The target is a flavodoxin-like domain-containing protein from Candidatus Kryptonia.

Target sequence: MKILLAYFSFTGNTEKVSKLILKCLQESGINCDIFKIEPILKLKYLPWLFLSFIPGLPFPVKNLKLLNLGNYDAIILGSPKWSLSCPPVTYFIRFLKSERLKAKSSLRIFLFITYGGFGEDSYIQKLKKNLEECGFNVPIASKFKRSEIKDGKAIEGINKFCSEILLSLSPSHPNISKS

Starting nanobody, numbered sequentially along the chain: DVQLVESGGGLVQAGGSLRVSCAASGRTFSIAVMGWFRQAPGKEREFVAAIYWGDGSKYYADSVKGRFTISRDSAKNTVYLQMNSLKPEDTAVYYCAAFRRGRLGPFWLPSVYNYWGQGTQVTVSS

All structures and outcomes described here are computed predictions, and none has been measured.

## Candidate 1: S57D and L104Y

The binder's Ser57, in CDR2, hydrogen-bonds to target Lys160, while its Leu104, in CDR3, rests against target Leu20 and Lys23. With aspartate and tyrosine in their places, the candidate ranks far worse than the starting design, which remains the reference. No reliable pose emerges, so contacts cannot show which swap is responsible.

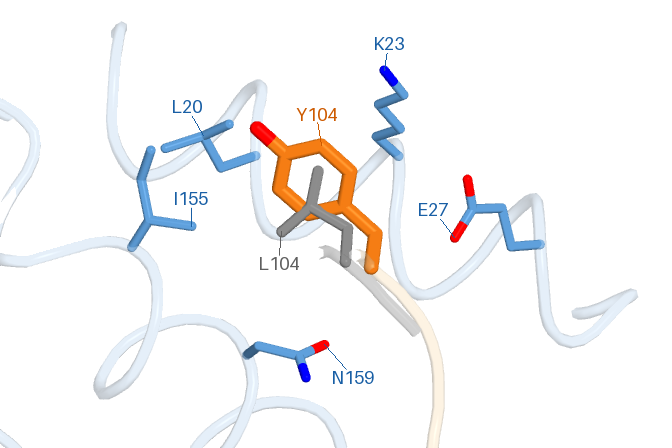
L104Y with the old side chain in gray, the new one in orange, and target residues including Leu20 and Lys23 in blue. In every panel, a dashed line is a polar contact in that particular model; the text counts only contacts that most of the models share.

## Candidate 2: S57W and L104H

Tryptophan replaces the serine bonded to target Lys160, and histidine replaces the leucine beside target Leu20 and Lys23. This pair ranks far worse. Its placement is uncertain, but rigid rings may fit poorly at either site.

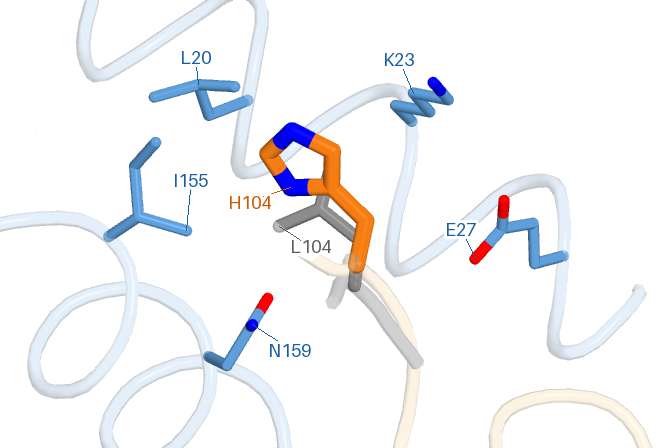
L104H beside target Leu20, Lys23 and Ile155.

## Candidate 3: Y59F and F107H

CDR2's Tyr59 hydrogen-bonds to target Glu164 and touches Leu167 and Lys178; CDR3's Phe107 lies against target Ser163, Leu167 and Ile176. The ranking is far worse, with no dependable pose. Polar histidine may suit that largely hydrophobic patch poorly, though Y59F could also contribute.

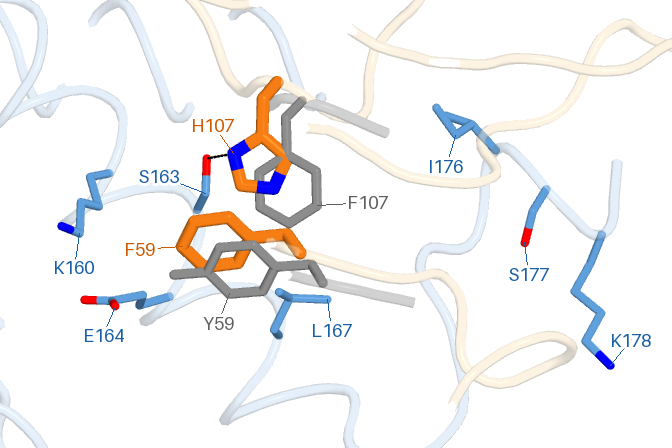
Y59F and F107H near target Ser163, Glu164, Leu167 and Ile176.

## Candidate 4: G102R and L104D

Charges enter CDR3 at Gly102, which grazes target Ile155, and Leu104, which meets target Leu20 and Lys23. The result ranks far worse and cannot be placed with confidence. One plausible cost is putting a carboxylate where leucine makes nonpolar contact.

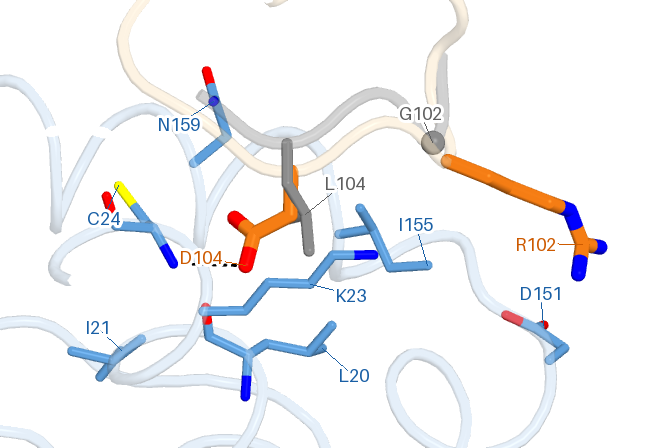
G102R and L104D with target Leu20, Lys23 and Ile155.

## Candidate 5: K58W and F99L

Lys58 in CDR2 pairs its backbone with that of target Ser179, and Phe99 in CDR3 brushes target Asn159. The candidate ranks about the same, so the reference stays. Trp58 keeps the backbone bond and adds hydrogen bonding and packing with Ser179, while Leu99 still skims Asn159. The extra contacts bring no evident net benefit.

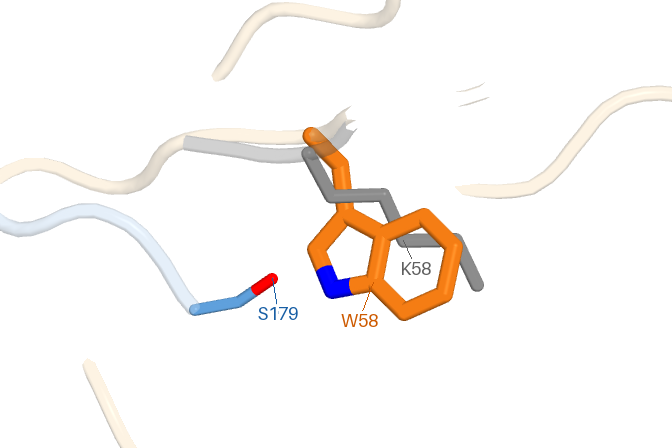
K58W next to target Ser179.

## Candidate 6: L104G and G105L

Leucine and glycine trade places in CDR3, where Leu104 contacts target Leu20 and Lys23 and the Gly105 backbone bonds to target Asn159. The exchange ranks far worse, leaving the pose unresolved. It may remove useful packing, crowd the backbone's approach to Asn159, or both.

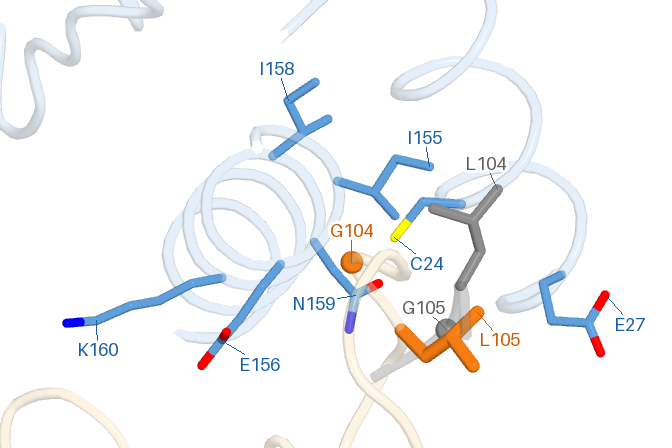
L104G and G105L laid onto the reference pose, near target Cys24, Ile155 and Asn159.

## Candidate 7: S57I and Y59V

Branched hydrophobic residues replace CDR2's Ser57 and Tyr59, the hydrogen-bond partners of target Lys160 and Glu164. Together they rank far worse. No trustworthy pose is available, but nonpolar side chains are plausibly a poor match for this charged stretch of helix.

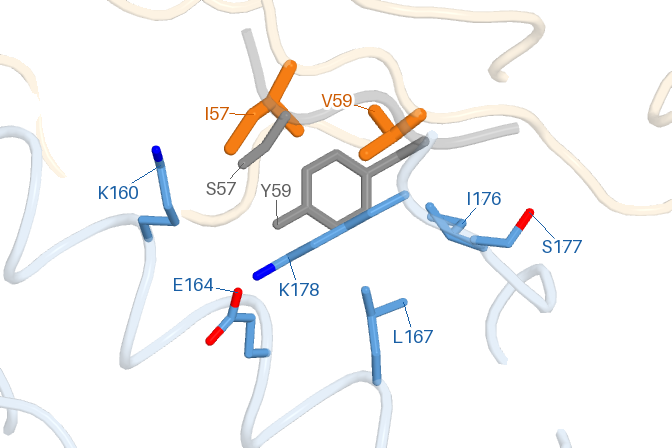
S57I and Y59V near target Lys160, Glu164 and Leu167.

## Candidate 8: Y59H and L104A

Both swaps shrink a binder side chain: Tyr59, against target Glu164, Leu167 and Lys178, and Leu104, against target Leu20 and Lys23. A far worse ranking follows, without a settled pose. Reduced packing at either position could explain it.

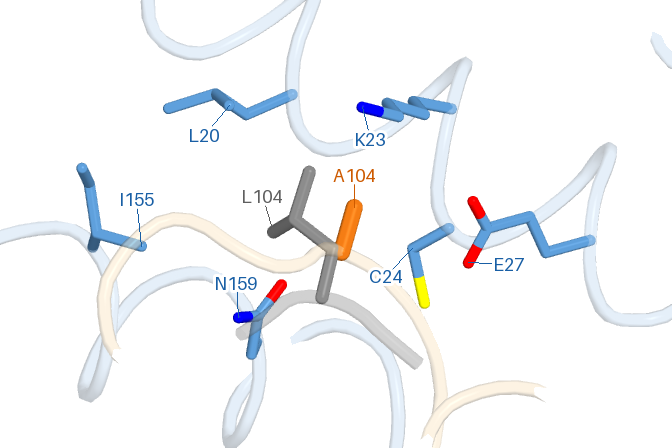
L104A beside target Leu20, Lys23 and Cys24.

## Candidate 9: V112L

Val112 in CDR3 has no consistent contact with the target. Lengthening it to leucine ranks better, and this candidate becomes the reference. Leu112 only just reaches target Glu27. The gain belongs to this lone swap, although so faint a contact hardly explains it.

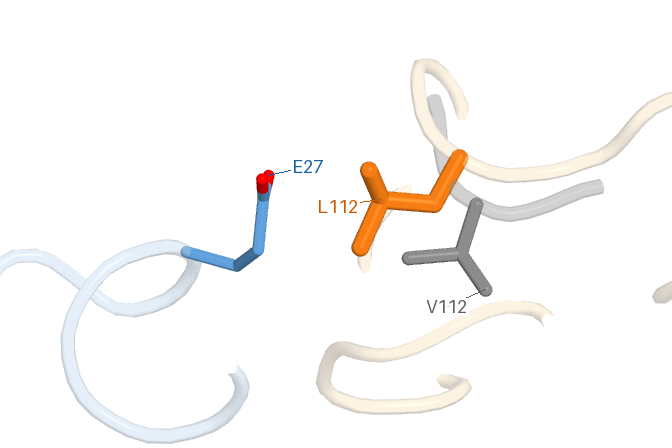
V112L beside target Glu27.

## Candidate 10: S57R and L112Y

Arginine replaces binder Ser57, bonded to target Lys160, and tyrosine replaces the new Leu112, which grazes target Glu27. This ranks far worse, so Ser57 and Leu112 stay. The pose is unclear; arginine may be repelled by Lys160, or tyrosine may be too bulky.

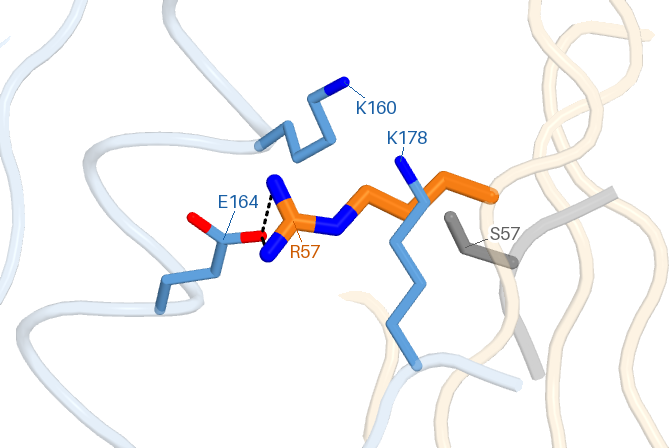
S57R near target Lys160, Glu164 and Lys178.

## Candidate 11: Y52N and R103A

In the reference, CDR2's Tyr52 leans on target Lys160, and CDR3's Arg103 lightly touches target Asn159. Shortening both ranks far worse and yields no convincing pose. Losing the ring against lysine's hydrocarbon stem is a possible cause, though R103A cannot be excluded.

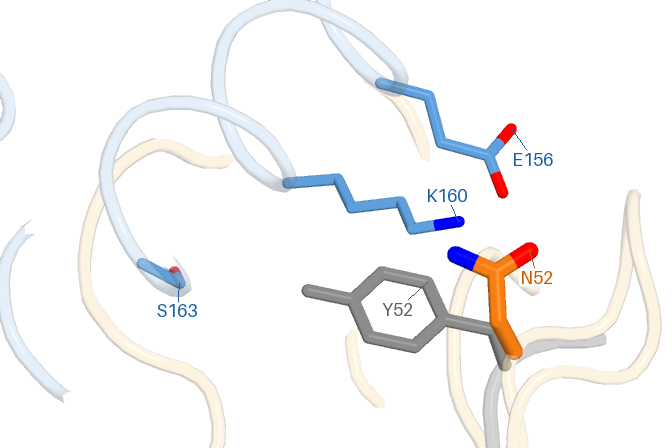
Y52N with target Glu156, Lys160 and Ser163.

## Candidate 12: K58N and F99Y

These swaps revisit binder Lys58, backbone-bonded to target Ser179, and binder Phe99, at the fringe of target Asn159. The candidate ranks worse and is dropped. Asn58 loses the bond and merely brushes target Lys178 and Ser179, while Tyr99 remains marginal. That loss may outweigh a new contact between binder Pro106 and target Leu166.

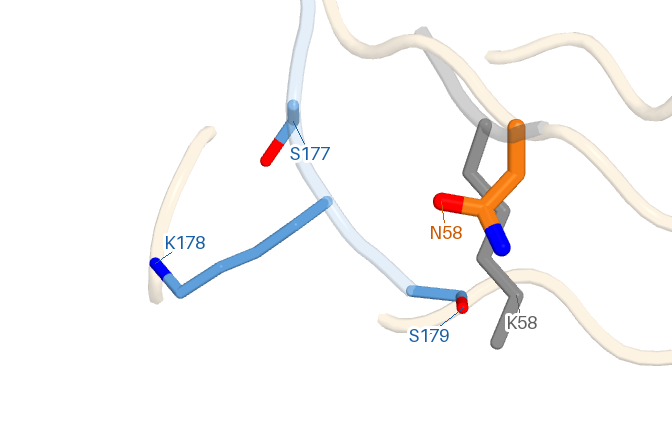
K58N alongside target Ser177, Lys178 and Ser179.

## Candidate 13: S57D and W108G

Binder Ser57 hydrogen-bonds to target Lys160, and CDR3's Trp108 spreads over target Ser163, Leu166, Leu167, Pro174 and Ile176. The pair ranks better, and both swaps join V112L in the reference.

Asp57 forms a salt bridge with Lys160, while Gly108 scarcely reaches Ser163. The pose shifts: framework Phe47 moves from target Ile176 to Leu167, binder Leu104 meets target Cys24, and the binder's Arg103 backbone bonds to target Asn159. Binder Ala32 and Tyr59 lose their packing against target Glu156 and Leu167, respectively.

Charge pairing may help, and removing tryptophan may let CDR3 settle against the helices, but neither effect is isolated. S57D also appears in candidate 1, which casts suspicion on L104Y there.

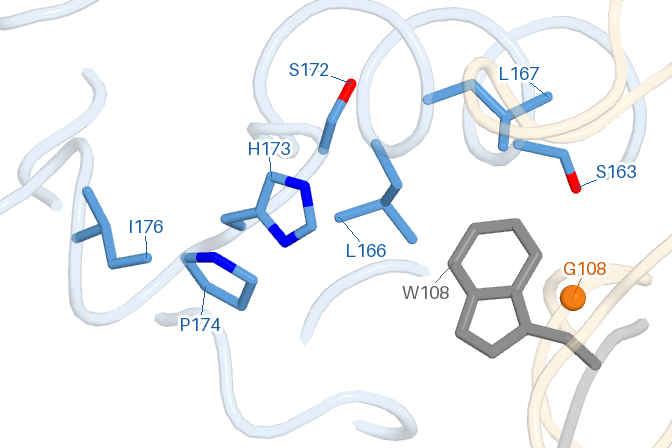
W108G with target Ser163, Leu166, Leu167, Pro174 and Ile176.

## Candidate 14: G108I and S111R

In CDR3, Gly108 skims target Ser163, and Ser111 has no stable target partner. With isoleucine and arginine, the candidate ranks far better and takes over as the reference.

Ile108 nestles against target Leu166 and Leu167, while Arg111 forms a salt bridge with target Glu27 and hydrogen-bonds to its backbone. Binder Leu104, Pro106 and Phe107 gain contact with target Ile158, Glu27 and Lys160, respectively. Phe107 leaves Leu167, and binder Tyr59 loses its hydrogen bond to target Glu164. Covering the leucines and pairing with the glutamate may both contribute.

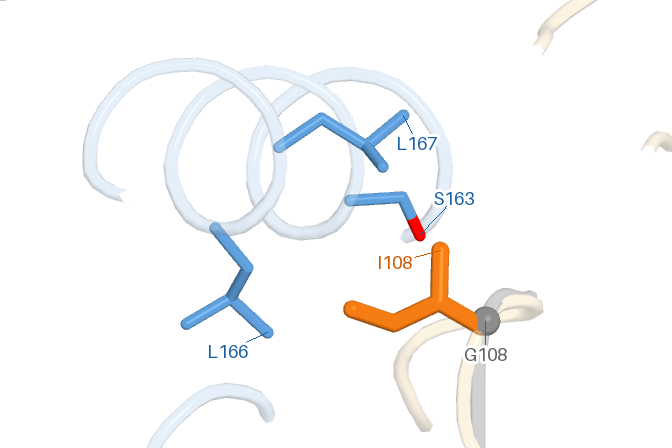
G108I near target Ser163, Leu166 and Leu167.

## Candidate 15: D55E and F107Y

CDR2's Asp55 forms a salt bridge with target Lys160. CDR3's Phe107 touches target Lys160 and Ser163, bonding to the latter through its backbone. Extending both side chains ranks worse, and the reference stands.

Tyr107 keeps those contacts, touches target Asn159 and bonds to the backbone of target Glu156. However, Glu55 has no lasting contact, and binder Leu104 loses target Ile158. The broken salt bridge may cost more than tyrosine adds: conserving charge need not conserve geometry.

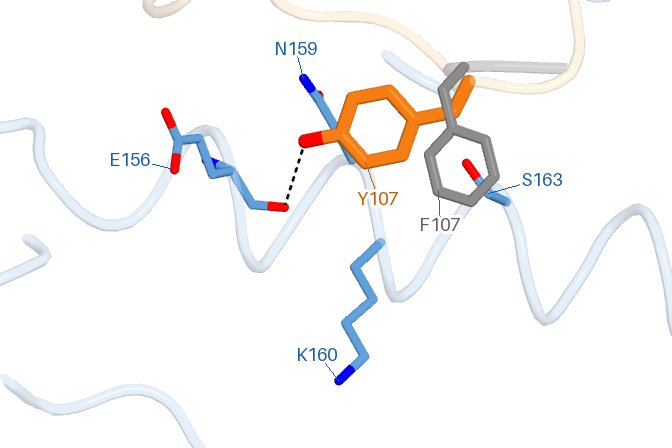
F107Y among target Glu156, Asn159, Lys160 and Ser163.

## The final design

Candidate 14 is the best overall and ranks far better than the start. Its net swaps are S57D, W108I, S111R and V112L, and its interface is predicted with confidence.

Final sequence: DVQLVESGGGLVQAGGSLRVSCAASGRTFSIAVMGWFRQAPGKEREFVAAIYWGDGDKYYADSVKGRFTISRDSAKNTVYLQMNSLKPEDTAVYYCAAFRRGRLGPFILPRLYNYWGQGTQVTVSS

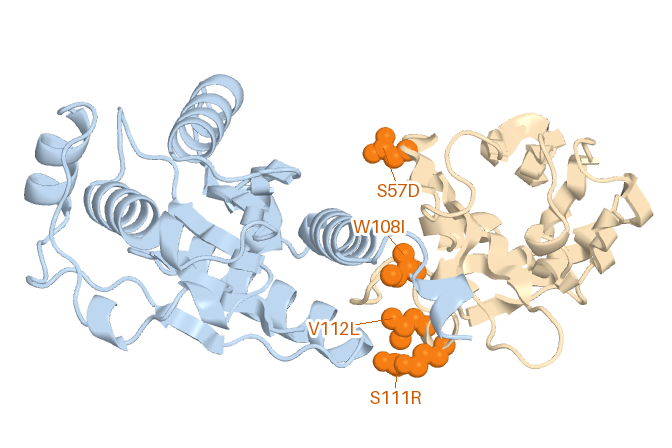
The final complex, with the target pale blue, the binder pale orange and side chains that differ from the start as orange spheres.

The predictions favor complementary charges around a hydrophobic CDR3 center. The binder's Asp55 and Asp57 pair with target Lys160, against which its aromatic Tyr52, Tyr59 and Phe107 also lie. Its Arg101 and Arg111 meet target Glu156 and Glu27.

At the center, they favor aliphatic side chains: Leu104 against target Lys23, Cys24, Ile155 and Ile158, and Ile108 against target Leu166 and Leu167. Binder Pro106, Leu109 and Leu112 gather around target Glu27, while the backbones of binder Arg103 and Gly105 bond to target Asn159.

What to avoid is less certain, because every setback involves paired swaps. Still, all candidates that replace binder Leu104, Tyr59, Phe107, Tyr52 or Gly105 rank worse or far worse. The predictions favor keeping those residues, retaining the short aspartate at binder position 55, and avoiding bulky hydrophobic or positive side chains at 57.